# Minibinder substitutions against the sulfur carrier ThiS

The last residue of ThiS, a glycine, is the one that carries sulfur for thiamine biosynthesis. It lies at one edge of the site where a 71-residue minibinder is modelled against this Actinomycetes protein. Every structure and every effect on binding described here is computed, not measured.

Target sequence: MNITLNGTQHAVSDGASITTLVSQITGRPLAANGQATDGQKLGVAVAHNSEVVPRSQWYVTALAEGDDVELVTAVQGG

Starting binder: PIELSDEKLDAFLNLVLIVEAKLPNPFEKFVSVVKLYNVTKEDVLLGFRQYGNEDEYEEVMEFYEEYLANQ

Computed backbone of the complex, before any changes:
């Protein structure tokens, strides 16, 4: 199915959640609580259809055809 | 050097997201995040210093100062 990610069309598998999307974009495996399982901090924030979705809610937030997703990532400088 | 906790980093990035994505009712959303996570001005400044999301610096600080003015 297709969503809009940061203003650009993006393909995701049917039945994908926000967790699935973030894992796809970052290339990192995620637990159900939205934490990366590789032992390193994951700096990502997500809005789904104009509403901020807390990390704890990513796993239960299903994506649908034509959804609008905004995503911000941290660049660790320190 | 002091680092943001994981919870404070999440809060910081949510503030940047609200501003960068131009979400509707952005000030209301901004204030909700600040209050929920008890985000201080120092937390915001540290977030920008450590994570380099500088394009939104001025607008985020304007929202934070407006929040403070309404206390």

The site consists mainly of two target strands, G43 to A47 and E70 to A74, with their neighbouring loops and the helical residue R55. The binder lays helix 1 across these strands and adds contacts from its loops and helices 2 and 3. Each mutant is made from, and compared with, the best design so far, called the template. Substitutions always refer to the binder.

## K29V

Engineered into the starting design, K29V is predicted to loosen binding to the target. K29, on helix 2, forms a salt bridge with target E51, whereas the short, uncharged valine makes no lasting contact. Binder L23 also comes away from target A47. Losing the charge pair is the likely cost, and the template keeps K29.

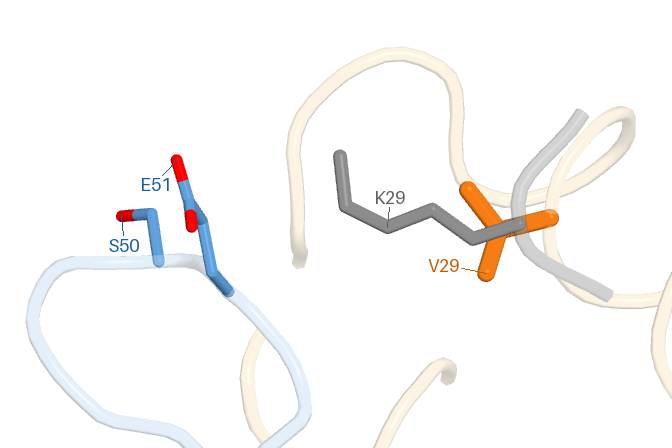
K29V beside target S50 and E51, with the old side chain in gray, the new one in orange and target residues in blue. Throughout, dashed lines are the polar contacts of just the one model drawn; only those that persist from model to model count as bonds in the text.

## D6Q/A21K/E62R

With D6Q/A21K/E62R, the predicted association with the target seems to improve. At the start of helix 1, D6 gives up a salt bridge to target K41, but Q6 rests against target K41 and R55 and hydrogen-bonds to the backbone of L42. At the other end, A21 simply lies against target E70. The longer K21 forms a salt bridge with it, hydrogen-bonds to target N6 and reaches V72.

Position 62, on helix 4, has no stable target contact either way. The helix 1 changes are the more plausible source of the gain, though no substitution is tested alone. This mutant becomes the template.

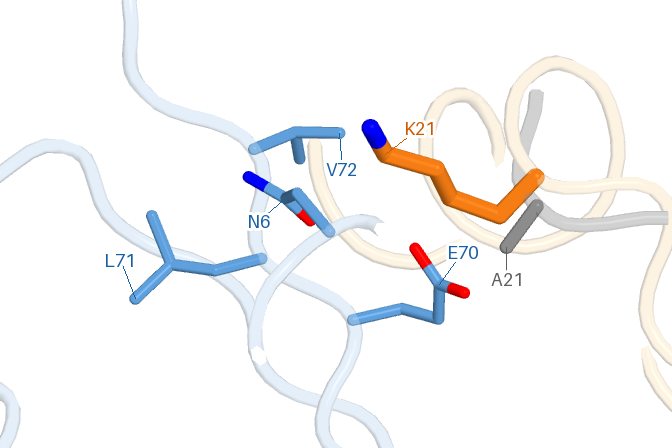
A21K with target N6, E70, L71 and V72.

## L4D/S5W/L17W

With L4D/S5W/L17W, the binder is predicted to hold the target far less firmly. In the template, the backbone of L4 hydrogen-bonds to target K41, S5 grazes the same lysine, and L17 of helix 1 nestles among target A45, V46, A47, E70, L71 and V72. The mutant cannot be placed reliably on the target, so its contacts offer no explanation. The template stays.

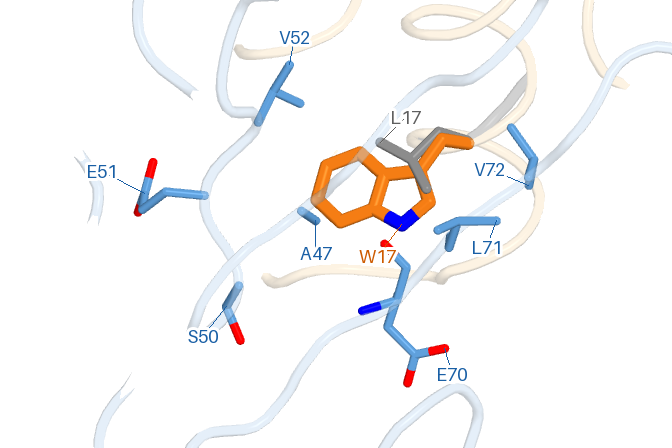
L17W, with the mutant laid onto the template's pose, near target A47, S50, V52, E70 and V72.

## L17W

With L17W alone, predicted binding goes down sharply. The tryptophan loses the leucine's contacts with target A45, V46 and L71, reaching instead to S50 and V52 and hydrogen-bonding to E70. Nearby, binder K21, L23 and P24 lose their contacts with target N6, A47 and S50, respectively. The indole is probably too large for the leucine's seat and unsettles this end of the helix. It may also account for much of the previous result. L17 is retained.

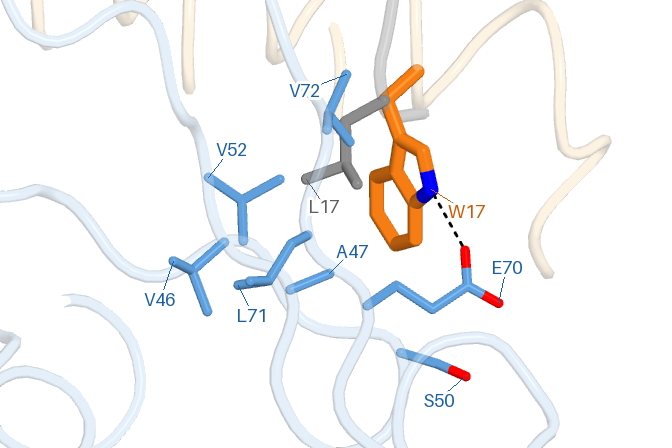
L17W among target V46, A47, S50, V52, E70 and V72.

## P24H

Engineered into the template, P24H is expected to preserve binding. P24, in the loop after helix 1, leans on target S50. Histidine keeps that contact and adds a backbone hydrogen bond, while binder K29 gains one to the backbone of S50. Such bonds at the rim may merely replace bonds to water, which would explain the lack of a clear gain. The substitution is not carried forward.

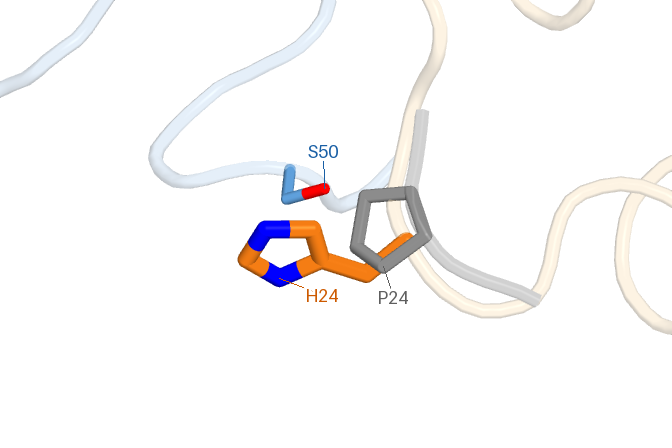
P24H next to target S50.

## K21F

With K21F, the modelled association seems to hold. Phenylalanine can form neither the lysine's salt bridge to target E70 nor its hydrogen bond to N6, but the ring lies against both residues and against V72. Covering this surface apparently compensates for the polar bonds, so a positive charge is not essential here. The template keeps K21.

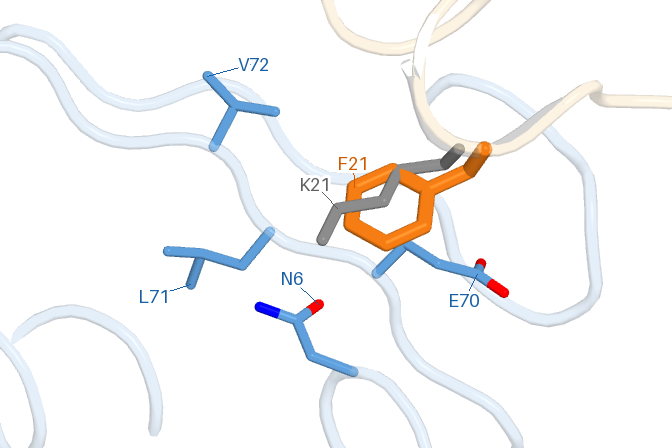
K21F with target N6, E70, L71 and V72.

## L17H

With L17H, the binder holds the target much less firmly in the prediction. Histidine touches most of the same target residues as leucine, missing only L71. The hydrogen bond from binder K21 to target N6 disappears, as does the backbone bond between binder Y51 and target V75. A flat, polar ring probably suits this largely nonpolar surface poorly, even with similar neighbours. The template is unchanged.

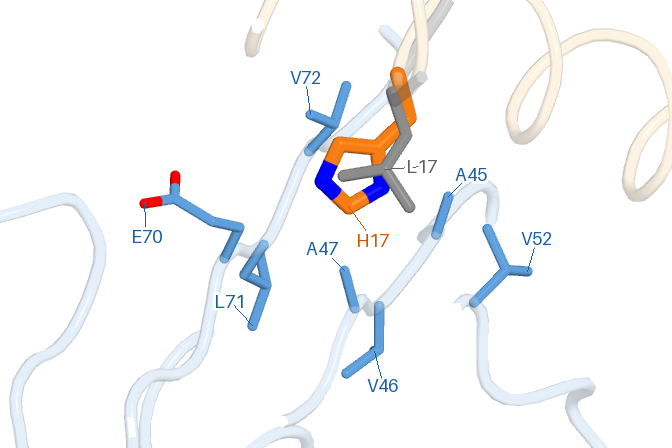
L17H among target A45, V46, A47, E70, L71 and V72.

## Q6L/L17W/Y37H

Under Q6L/L17W/Y37H, computed binding falls steeply. L6 lies against target Q35, K41, L42 and R55 but lacks the glutamine's hydrogen bond to L42. W17 retains only target A47, E70 and V72, and binder K21 again loses its bond to target N6. Position 37, on helix 2, just brushes target P54 with either ring. L17W alone causes a large predicted loss, so little can be concluded about its companions. None is kept.

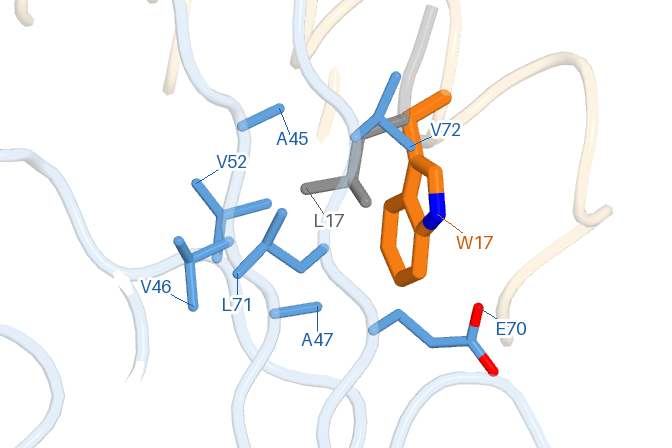
L17W in the triple mutant, with target A45, V46, A47, E70 and V72.

## L17H/I18L/E20Q

Introduced together, L17H/I18L/E20Q are predicted to loosen binding greatly. All three sit on helix 1. L18 meets target V52 as the isoleucine does, and Q20 stays at the fringe of target V72. H17 repeats its earlier pattern, with the contact to target L71 and the hydrogen bonds to target N6 and V75 all gone. The histidine is probably enough to explain the result, and the template stands.

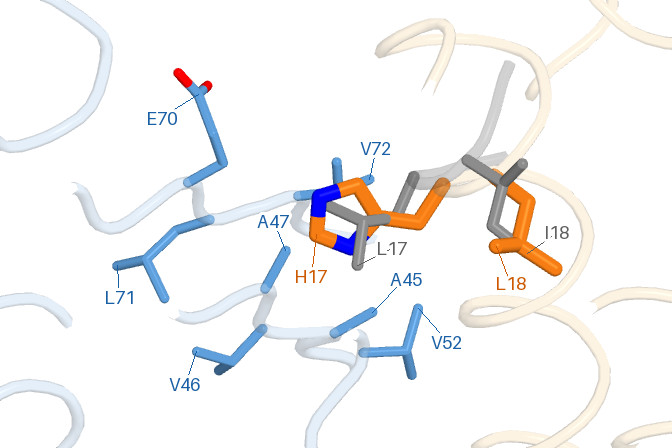
L17H and I18L with target A45, V46, A47, V52, E70 and V72.

## E3L/L4Q/L17Q

With E3L/L4Q/L17Q, the predicted association seems to deteriorate markedly. In the N-terminal loop, L3 cannot replace the salt bridge from E3 to target K41, although Q4 keeps the backbone bond to that lysine. Q17 hydrogen-bonds to the backbone of target A45 and E70 but no longer packs against E70 or L71. Burying a polar amide may cost more than those bonds return, and the missing salt bridge could add to the loss. The mutant is dropped.

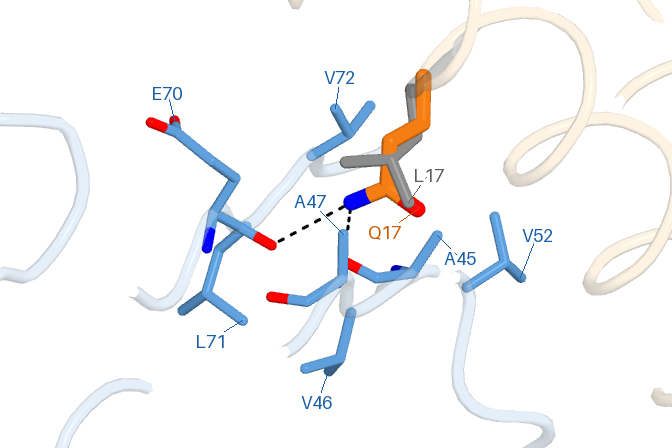
L17Q among target A45, V46, A47, E70 and V72.

## L4V

With L4V, the binder is expected to hold the target less firmly. The backbone hydrogen bond to target K41 survives, so the local contacts do not explain the decline. Farther away, binder Y51 on helix 3 loses its backbone bond to target V75 and picks up Q76. The shorter, branched valine may change how the N-terminal loop settles against the rest of the binder. L4 stays.

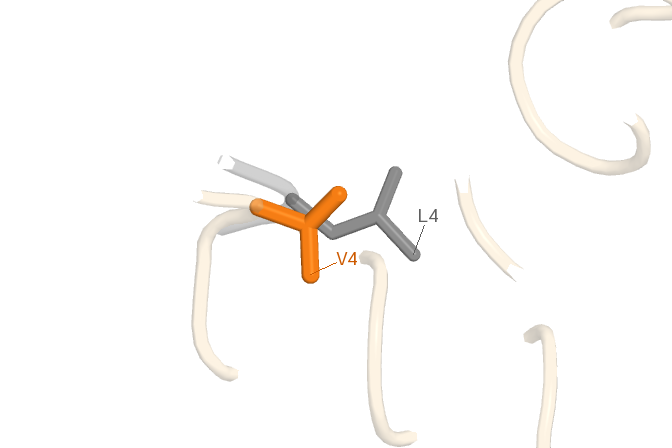
L4V, with no target residue close enough to be drawn.

## Q6E/L9I/L23Q

With Q6E/L9I/L23Q, predicted binding drops a long way. E6 still touches target K41 but forms no salt bridge, and it loses the glutamine's contacts with L42 and R55. On helix 1, I9 only skims the lysine that L9 rests on. In the following loop, Q23 trades the leucine's packing on target A47 for glancing contacts, and binder K29 loses its salt bridge to target E51. Both ends of the interface are disturbed, so no single substitution can be blamed. The template remains.

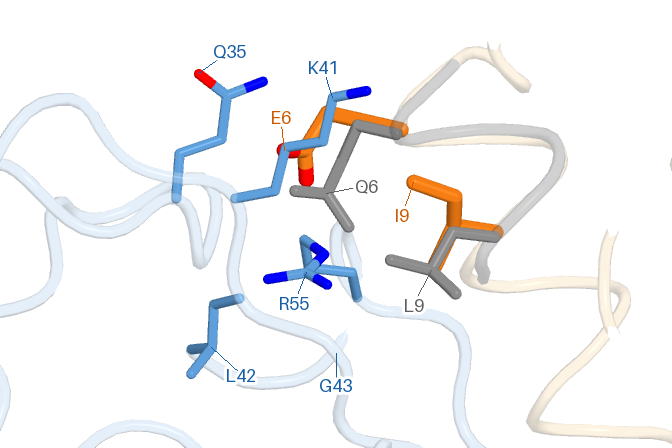
Q6E and L9I with target Q35, K41, L42, G43 and R55.

## E20A

Placed in the template, E20A preserves modelled binding. E20, on helix 1, only grazes target V72, and alanine has no persistent contact at all. The glutamate evidently contributes little, despite lying next to K21 in the sequence. With no clear gain, the template keeps E20.

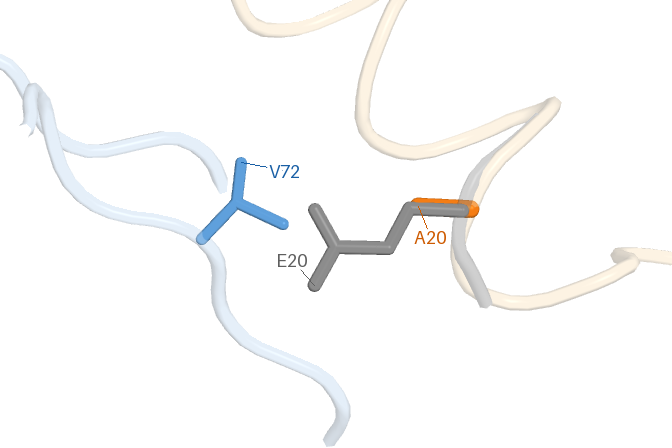
E20A near target V72.

## K21R/L23Y/Y51I

With K21R/L23Y/Y51I, the computed association seems to deteriorate severely. R21 keeps the salt bridge to target E70 but loses N6 and V72. Y23 lies on target A47 and S50, while binder P24 loses S50 and binder L17 loses target L71. I51 keeps the tyrosine's contact with target A74 but not its backbone bond to V75. The causes cannot be separated, but the E70 charge pair is not enough to sustain this mutant. It is set aside.

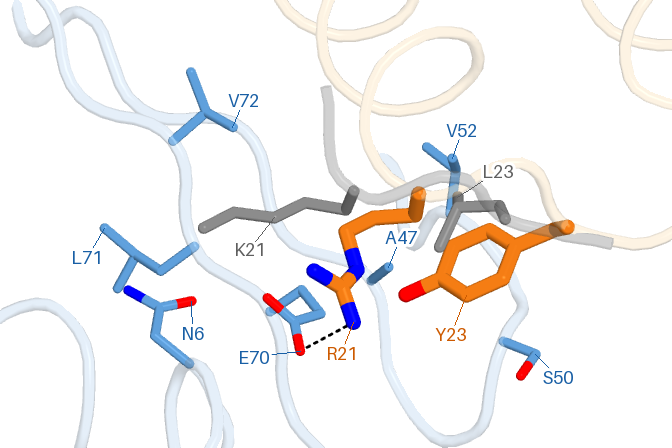
K21R and L23Y with target N6, A47, S50, E70 and V72.

## I18V/K21L/Y37L

With I18V/K21L/Y37L, the binder is predicted to grip the target much less firmly. V18 hardly reaches target V52, and L37 loses the tyrosine's faint touch on P54. L21 meets only target E70, with neither the lysine's polar bonds nor the coverage that phenylalanine gives. Binder L17, though unchanged, loses target E70 and L71. Smaller side chains around it may leave the interface underpacked. The template is retained.

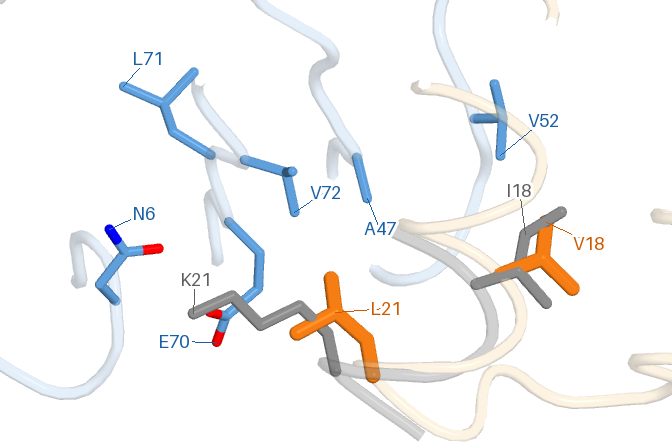
K21L and I18V with target N6, A47, V52, E70 and V72.

## E3R/K21N/L23A

For E3R/K21N/L23A, expected binding goes down heavily. R3 carries the same charge as target K41 and, with the salt bridge gone, only brushes target Q76 and G78. N21 appears too short to bond with target N6 or E70, and A23 touches target S50 instead of A47. Binder L17 again loses target L71. Each substitution removes a template contact, so all may contribute, and none is adopted.

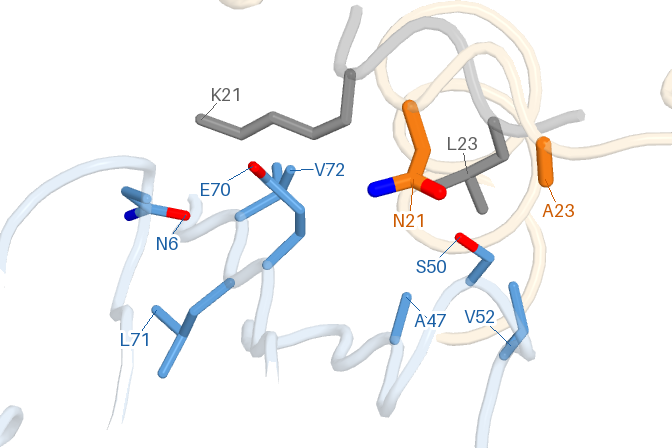
K21N and L23A with target N6, A47, S50, E70 and V72.

## N53F

Engineered into the template, N53F is predicted to tighten binding. N53 sits in the loop after helix 3. It hydrogen-bonds to the backbone of target T73 in the starting design, but in the template it only skims V75. Phenylalanine lies on target V72 and A74, extending the nonpolar contact that binder L13 and L17 make with this strand. That packing apparently outweighs the loss of the backbone bond between binder Y51 and target V75. This mutant becomes the template.

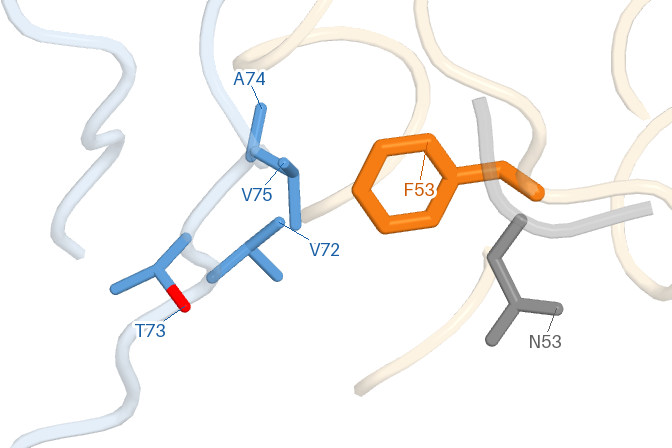
N53F with target V72, T73, A74 and V75.

## L45E

With L45E, the predicted association seems to hold. Position 45, on helix 3, makes no sustained target contact as leucine or glutamate, which probably explains why the new charge matters so little. The template keeps L45.

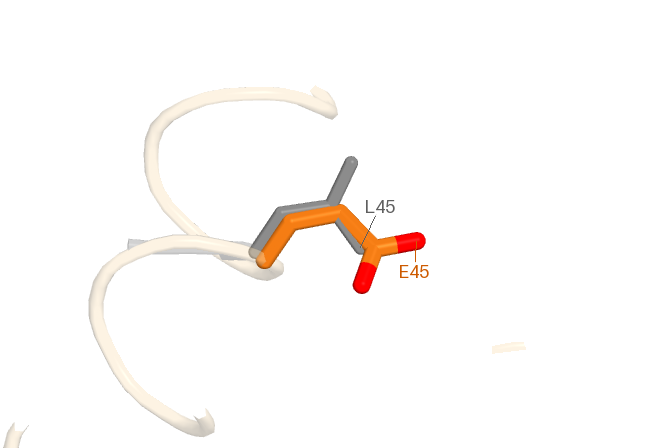
L45E, with no target residue near enough to be drawn.

## The design with D6Q/A21K/N53F/E62R

The best design overall carries D6Q/A21K/N53F/E62R. It is predicted to bind far better than the starting design, and its interface is modelled with confidence.

Final binder: PIELSQEKLDAFLNLVLIVEKKLPNPFEKFVSVVKLYNVTKEDVLLGFRQYGFEDEYEEVMRFYEEYLANQ

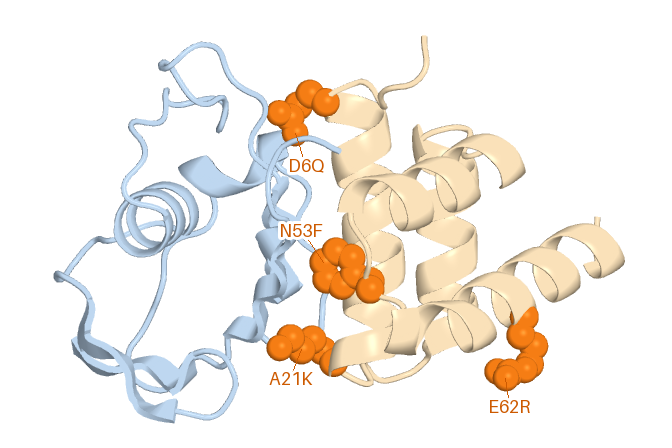
The final complex, with the target in pale blue, the binder in pale orange and the side chains that differ from the start as orange spheres.

## What the target wants from a binder

The predictions favor nonpolar side chains fitted closely to the target's strands. Binder L17 is central, seated between target A45 to A47 and E70 to V72. Every mutant with tryptophan, histidine or glutamine there fares far worse, even when it gains hydrogen bonds. Phenylalanine at binder position 53 extends the packing over target V72 and A74. Binder L13 and Y51 also cover target A74, while binder I18 and L23 cover target V52 and A47, though none of these four is tested alone.

At the rim, the models favor side chains long enough to reach their partners. Binder K29 pairs with target E51, and position 21 accepts either lysine or phenylalanine over target N6, E70 and V72. The best design meets target K41 and R55 with the acidic E3 and D10 and the neutral Q6, whose individual contributions are unresolved. Binder positions 20, 24 and 45 tolerate the single substitutions tried.

The predictions argue against bulky or polar residues at binder position 17, and against valine in place of K29 or L4. Combinations that shorten or remodel the side chains at binder positions 18, 21 and 23 are also best avoided, since they tend to draw L17 away from target L71 and come with large predicted losses.